Biochemist: The target is the ribosomal processing cysteine protease Prp, and the site is one face of a helix with the strands beside it. The binder is a nanobody, numbered sequentially along its chain.

Target sequence: MIAVSVRKDKITVSGHAGYAEAGKDIVCAGVTALTMSLVKSLNDLTDDKIEYEISPGRVDIHCGNLSEAGMLLVDSFFIGICLFAEEYPGHVRIE

Starting binder: EVQLQASGGGFVQPGGSLRLSCAASGYTFYGLYMGWFRQAPGKEREFVSAISTRGKITTYYADSVKGRFTISRDNSKNTVYLQMNSLRAEDTATYYCAPGYSINLIRRGEGYDYWGQGTQVTVSS

Structural biologist: Every structure and outcome here is computed from a predicted interface, not measured.

Biochemist: The first design changes F to E at position 29, Y to W at 30 and G to V at 31, all in CDR1. F29 rests on target V6, while Y30 and G31 graze target F78. Is that positive, negative or null for affinity?

Structural biologist: Positive, by prediction, so all three carry forward. The pose shifts: E29 lies against target R7 and K8, hydrogen-bonding to K8's backbone, W30 meets target F78, and binder Y27 gains the strand at target V6. V31 has no steady contact. The larger ring plausibly suits F78, but no change is isolated.

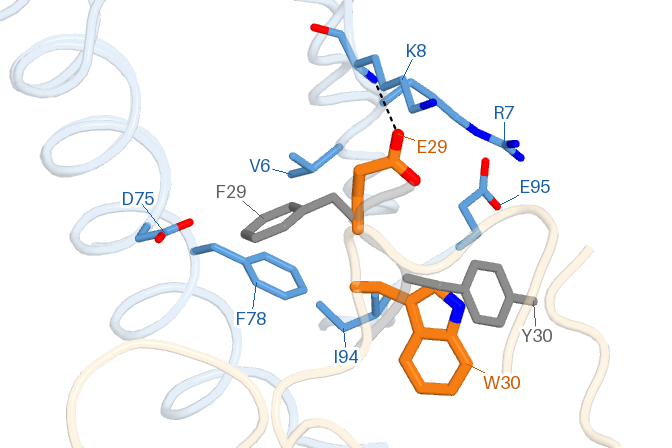
Changes at binder positions 29 and 30 near target V6, R7, K8 and F78, with old side chains gray, new ones orange and target residues blue. Throughout, dashed lines are the polar contacts of just the one model drawn; the discussion ignores those that don't recur across predictions.

Biochemist: Next is N to K at position 104, in CDR3. N104 touches and hydrogen-bonds to target E86. What is the impact on the bound state?

Structural biologist: The modelled bound state is essentially unaltered, so N104 stays. Lysine touches E86 without the hydrogen bond, and new packing between binder S102 and E86 may compensate.

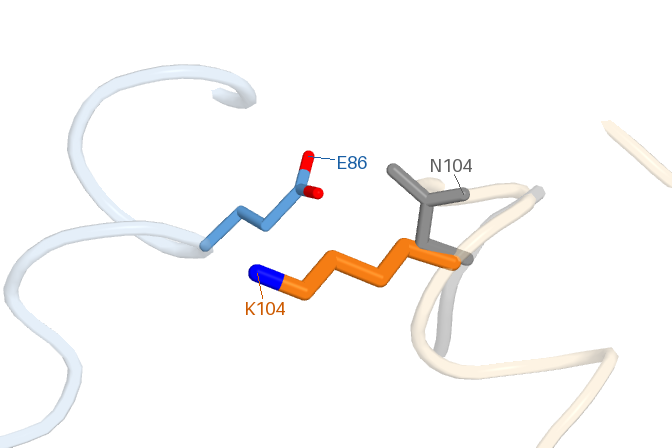
N to K at binder position 104, beside target E86.

Biochemist: Take W to M at position 30, Y to L at 101 and S to K at 102. On the target, W30 contacts F78, Y101 covers C82, A85 and I94, and S102 hydrogen-bonds to E86. Harmful or helpful?

Structural biologist: Very harmful in the prediction, which finds no reliable placement for the binder. Losing two aromatic rings may remove too much nonpolar packing, though the lysine could also matter.

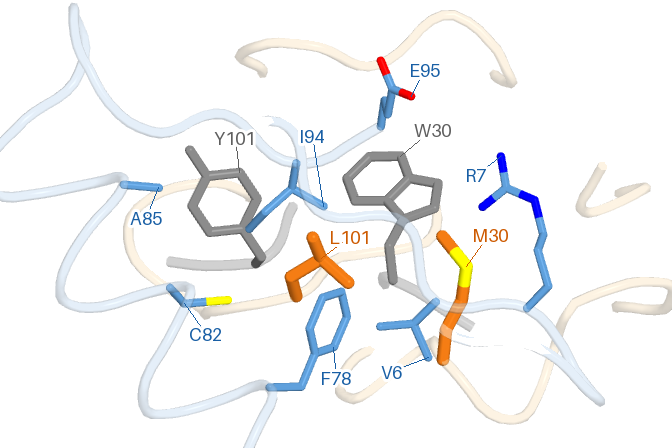
Changes at binder positions 30 and 101, near target F78, C82, A85 and I94.

Biochemist: How do you rate W to Y at position 30, S to H at 102 and N to R at 104? W30 sits on target F78, and the other two hydrogen-bond to target E86.

Structural biologist: Strongly negative for predicted affinity. The pose is too uncertain to read contacts from, although larger side chains might crowd E86.

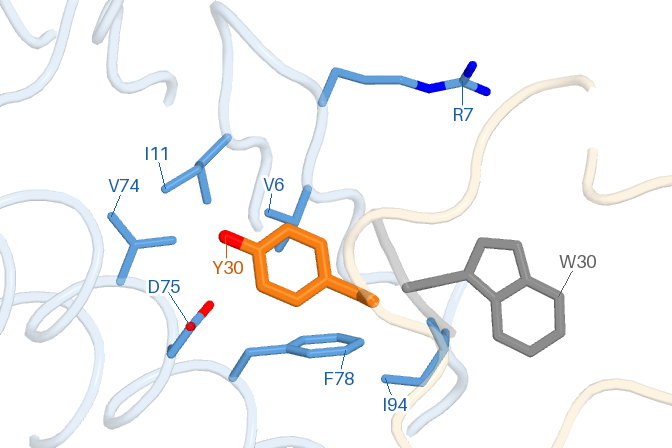
W to Y at binder position 30, overlaid on the earlier pose near target V6, V74 and F78.

Biochemist: Now Y to P at position 27, L to M at 32 and S to G at 102. Y27 lies along target V6, R7 and E95, hydrogen-bonding to the V6 and E95 backbones. L32 touches target F78, and S102 bonds to target E86. How does the bound state respond?

Structural biologist: It is destabilised in the model. P27 keeps only R7, M32 still meets F78, and G102 hardly reaches E86. The binder backbone at 103 and 104 now bonds to E86, apparently too little to repay the lost contacts.

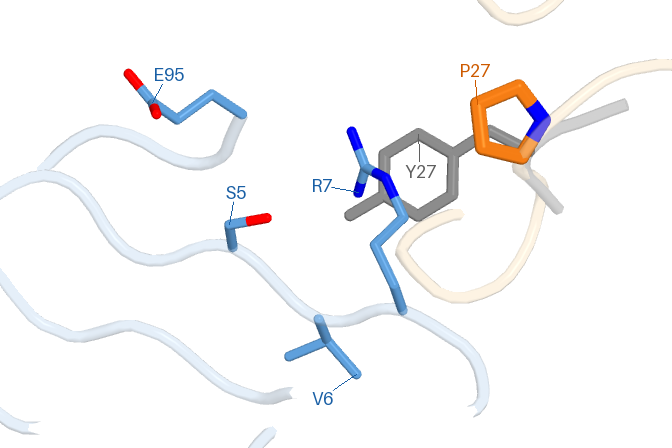
Y to P at binder position 27, near target V6, R7 and E95.

Biochemist: Does the complex gain or suffer from L to F at position 32, R to K at 54 and S to F at 102? R54, in CDR2, forms a salt bridge with target D75, while L32 and S102 meet target F78 and E86.

Structural biologist: It is predicted to suffer badly, with no dependable pose. Two added rings may be too bulky, but their effect cannot be separated from losing arginine.

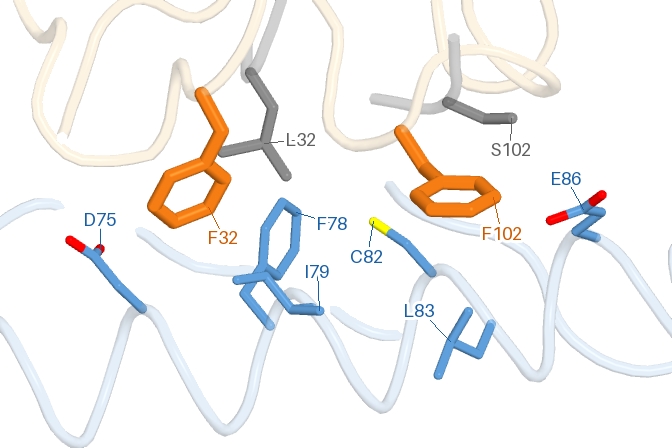
Phenylalanines at binder positions 32 and 102, near target F78, I79, C82 and E86.

Biochemist: Rate Y to R at position 27, L to P at 32 and R to L at 54. The old residues hold the target's V6 strand, F78 and D75, respectively.

Structural biologist: Strongly negative, most likely, and no credible complex is predicted. Leucine cannot form the salt bridge, proline may distort the loop, and arginine would sit near the positive target R7. Any could contribute.

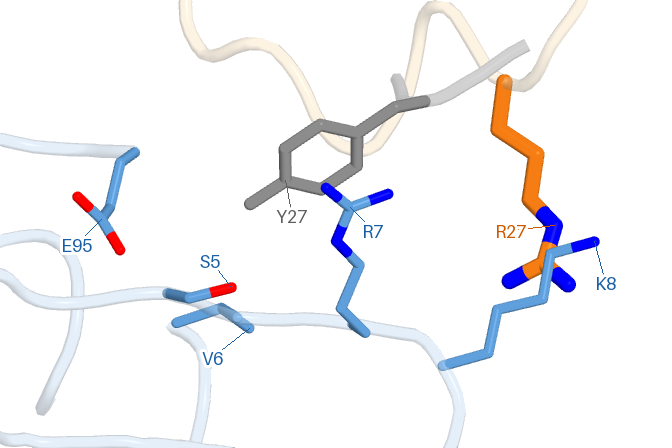
Y to R at binder position 27, overlaid on the earlier pose near target V6, R7 and E95.

Biochemist: What happens to the bound state with Y to W at position 101 and N to K at 104? Y101 covers target C82, A85 and I94, and N104 bonds to target E86.

Structural biologist: It is predicted to be stabilised, making this the best design so far. W101 keeps those contacts and adds E86, which K104 only brushes. Since the lysine alone is neutral, the broader ring probably supplies the gain.

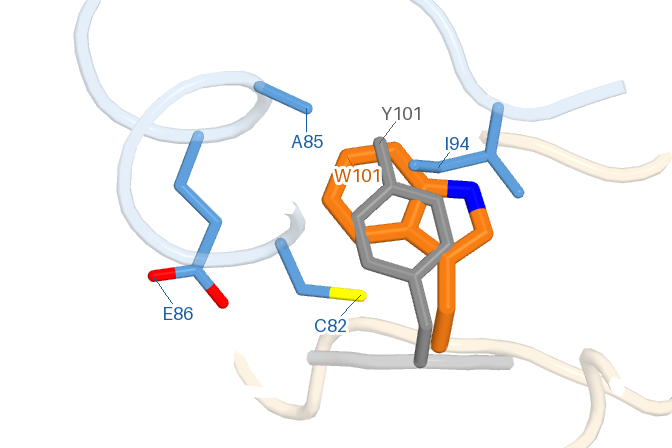
Y to W at binder position 101, beside target C82, A85, E86 and I94.

Biochemist: On that background comes Y to F at position 27. It removes the hydroxyl from a residue that touches target R7 and bonds to the target backbone at V6 and E95. Harmful or helpful?

Structural biologist: Helpful, as modelled, and it is kept. The pose shifts, and F27's backbone bonds to target K8. Binder T28 and W30 pair backbone to backbone with target K8 and V6, while binder E29 releases K8. Losing the hydroxyl seems to free the loop to run along the strand's edge.

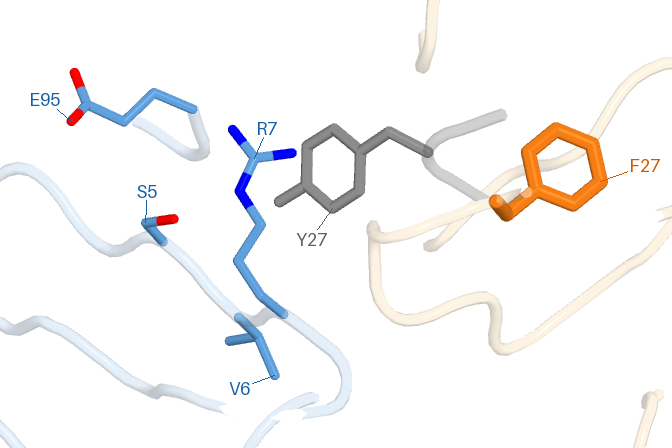
Y to F at binder position 27, near target V6, R7 and E95.

Biochemist: How would you rate E to V at position 29, L to N at 32 and Y to W at 112? E29 now forms a salt bridge with target R7, L32 nestles against target D75, F78 and I79, and Y112 skims target V6 and F78.

Structural biologist: Strongly negative for computed affinity. V29 touches R7 without pairing charges, N32 retains only F78, and W112 just grazes R7. The lost salt bridge and a polar amide on a nonpolar patch are both plausible causes.

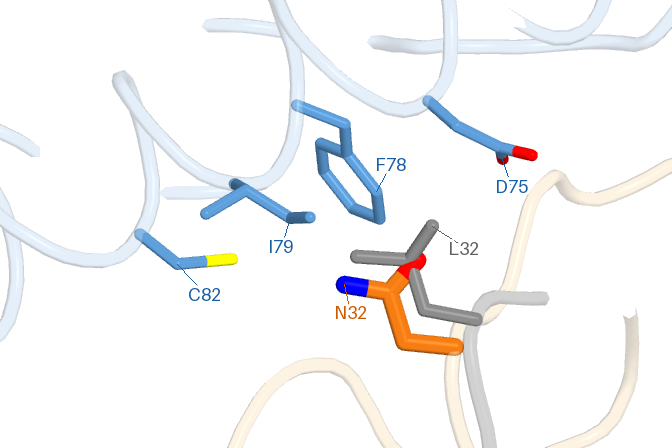
L to N at binder position 32, near target D75, F78 and I79.

Biochemist: Consider L to M at position 32 with R to L at 54. L32 contacts target D75, F78 and I79, while R54 touches target M71 and pairs with D75. How does the bound state fare?

Structural biologist: It is greatly destabilised in the prediction. M32 reaches target F78, I79 and C82, but L54 makes only glancing contact. Leaving D75 without its charged partner is a likely cost.

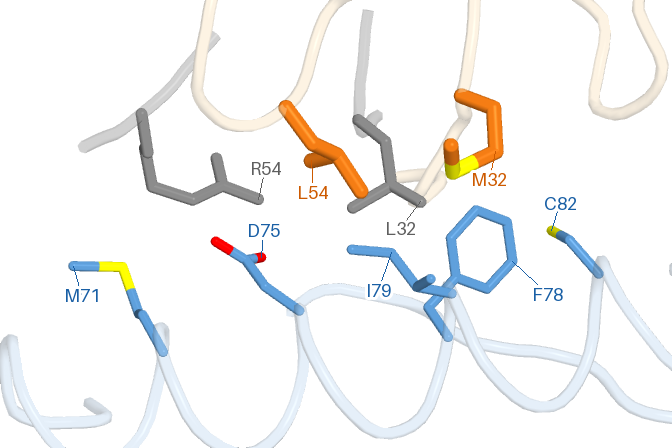
Changes at binder positions 32 and 54, near target M71, D75, F78 and I79.

Biochemist: Is Y to V at position 112 harmful or helpful? The tyrosine only skims target V6 and F78.

Structural biologist: Harmful, the prediction says. Valine makes no steady contact. The contacts do not really explain the loss, though the ring might support the binder's own loops.

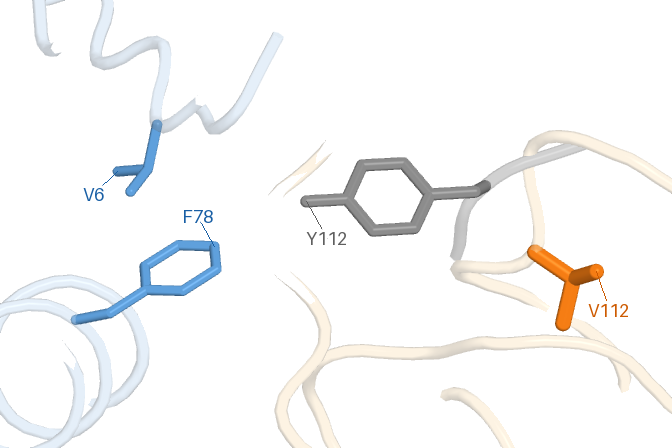
Y to V at binder position 112, near target V6 and F78.

Biochemist: Rate R to K at position 54 alone, where arginine meets target M71 and D75.

Structural biologist: Strongly negative for expected affinity. Lysine keeps the D75 salt bridge but misses M71. Binder L32 also loses target D75 and I79, and binder W30 loses target L66. Charge is apparently insufficient, and arginine's reach and flat, branched tip may keep its neighbours seated.

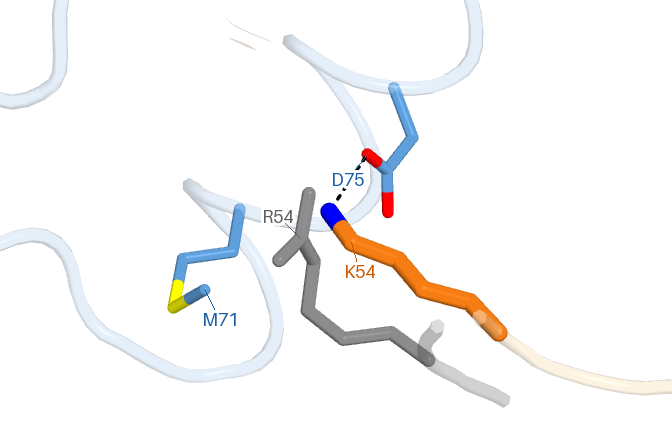
R to K at binder position 54, beside target M71 and D75.

Biochemist: What about R to Y at position 54 with S to I at 102, replacing the partners of target D75 and E86? How is the bound state affected?

Structural biologist: It is severely destabilised in the model, which settles on no trustworthy arrangement. Presumably the two acids are poorly served, since tyrosine has no positive charge and isoleucine no hydroxyl.

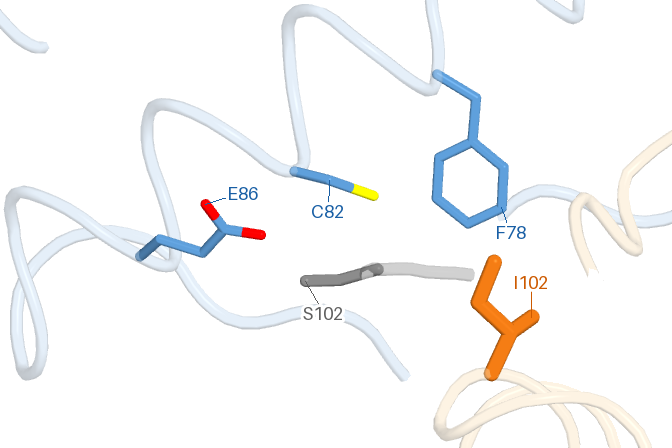
S to I at binder position 102, overlaid on the earlier pose near target F78, C82 and E86.

Biochemist: Do T to S at position 28 and E to R at 29 help or harm? T28 pairs with the backbone of target K8, and E29 with the charge of target R7.

Structural biologist: They are predicted to harm greatly, leaving the pose unresolved. Repulsion between R29 and R7 is a reasonable suspicion, but that change is not isolated.

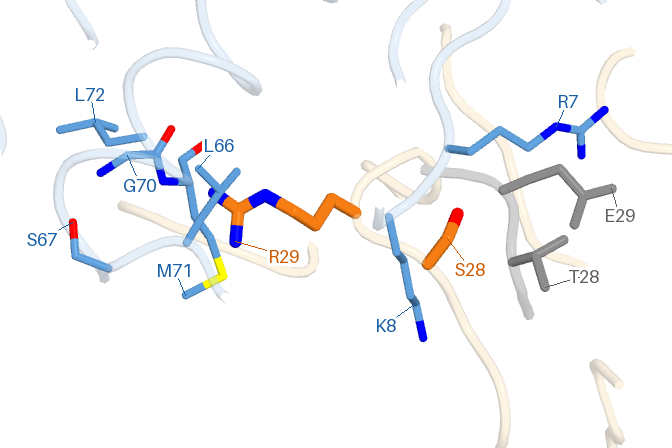
Changes at binder positions 28 and 29, overlaid on the earlier pose near target R7 and K8.

Biochemist: Then rate T to S at position 28 with S to Y at 102. The old residues hydrogen-bond to target K8 and E86, respectively.

Structural biologist: Negative, by prediction. S28 preserves the backbone bond. Y102 trades its hydrogen bond for packing against target C82 and L83, and binder K104 gains a salt bridge with E86. That seems a poor exchange, though losing threonine's methyl may count too.

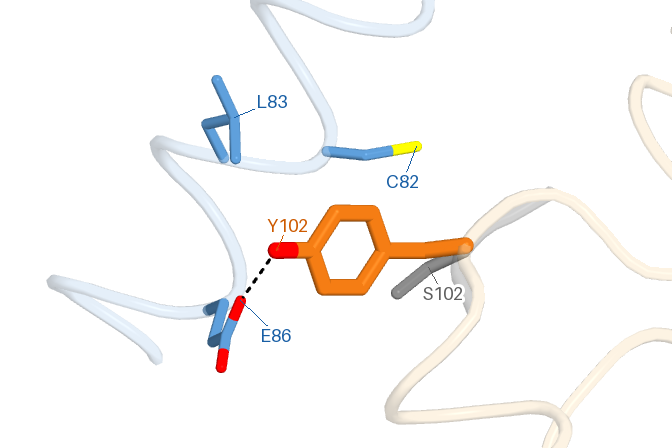
S to Y at binder position 102, near target C82, L83 and E86.

Biochemist: Now T to D at position 28, W to Y at 101 and D to I at 113. T28 bonds to target K8, W101 covers target F78, C82 and I94, and D113 has no steady target contact. What becomes of the bound state?

Structural biologist: It is stabilised, as computed, and all three are kept. D28 retains the backbone bond and lies against target R7, despite a like charge nearby on target D9. Y101 covers the same residues as tryptophan, binder S102 adds C82, and I113 stays off the target. An acid beside R7 may help, but the credit cannot be divided.

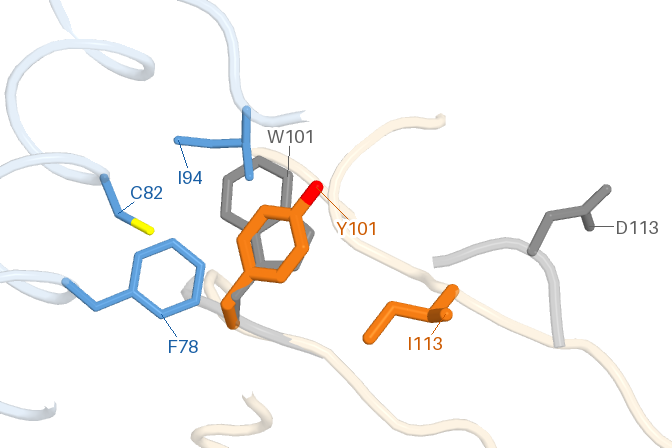
Changes at binder positions 101 and 113, with target F78, C82 and I94.

Biochemist: Are F to Y at position 27 and L to Y at 32 harmful or helpful? F27's backbone bonds to target K8, and L32 sits against target D75, F78 and I79.

Structural biologist: Very harmful to the predicted complex. Y27 scarcely reaches K8, while Y32 keeps leucine's partners. Restoring the hydroxyl at 27 probably disturbs the loop's alignment, and the ring at 32 may fit less well.

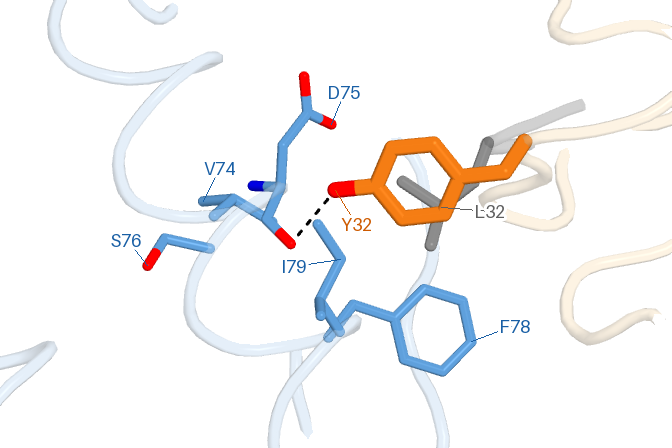
L to Y at binder position 32, near target D75, F78 and I79.

Biochemist: Which design is best overall?

Structural biologist: The one carrying F27, D28, E29, W30, V31, K104 and I113, with position 101 back at tyrosine. Its interface is confidently modelled, and its predicted binding is far better than the starting design's.

Its sequence: EVQLQASGGGFVQPGGSLRLSCAASGFDEWVLYMGWFRQAPGKEREFVSAISTRGKITTYYADSVKGRFTISRDNSKNTVYLQMNSLRAEDTATYYCAPGYSIKLIRRGEGYIYWGQGTQVTVSS

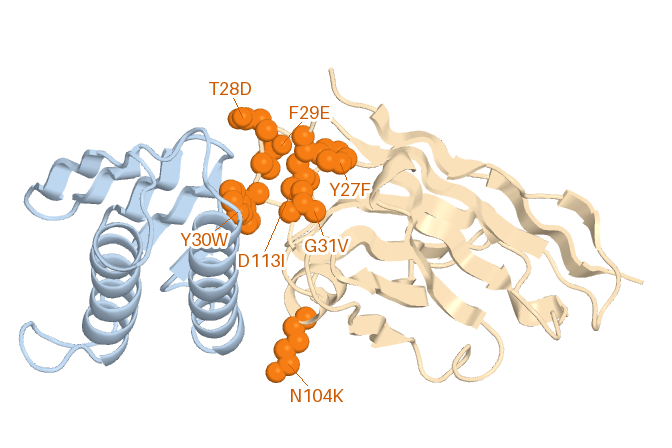
The final complex, with the target pale blue, the binder pale orange and side chains that differ from the start as orange spheres.

Biochemist: What does this target want from a binder?

Structural biologist: The predictions favor a CDR1 backbone that pairs with target V6 and K8, with phenylalanine rather than tyrosine at 27 and acids at 28 and 29 beside target R7. Binder W30 spans strand and helix, touching target V6, K8, L66, M71, V74 and F78 and hydrogen-bonding to D75.

Along the helix, they favor leucine at 32 against target F78 and I79, arginine at 54 for target D75, an aromatic ring at 101 over target C82 and I94, and a small hydrogen-bonding serine at 102 for target E86, which binder K104 and L105 also touch.

They disfavor lysine at 54 and valine at 112. Designs with bulk at 102, a positive charge at 29, or replacements for W30 or L32 also fare worse, though those changes always come with others, so the warnings are less certain.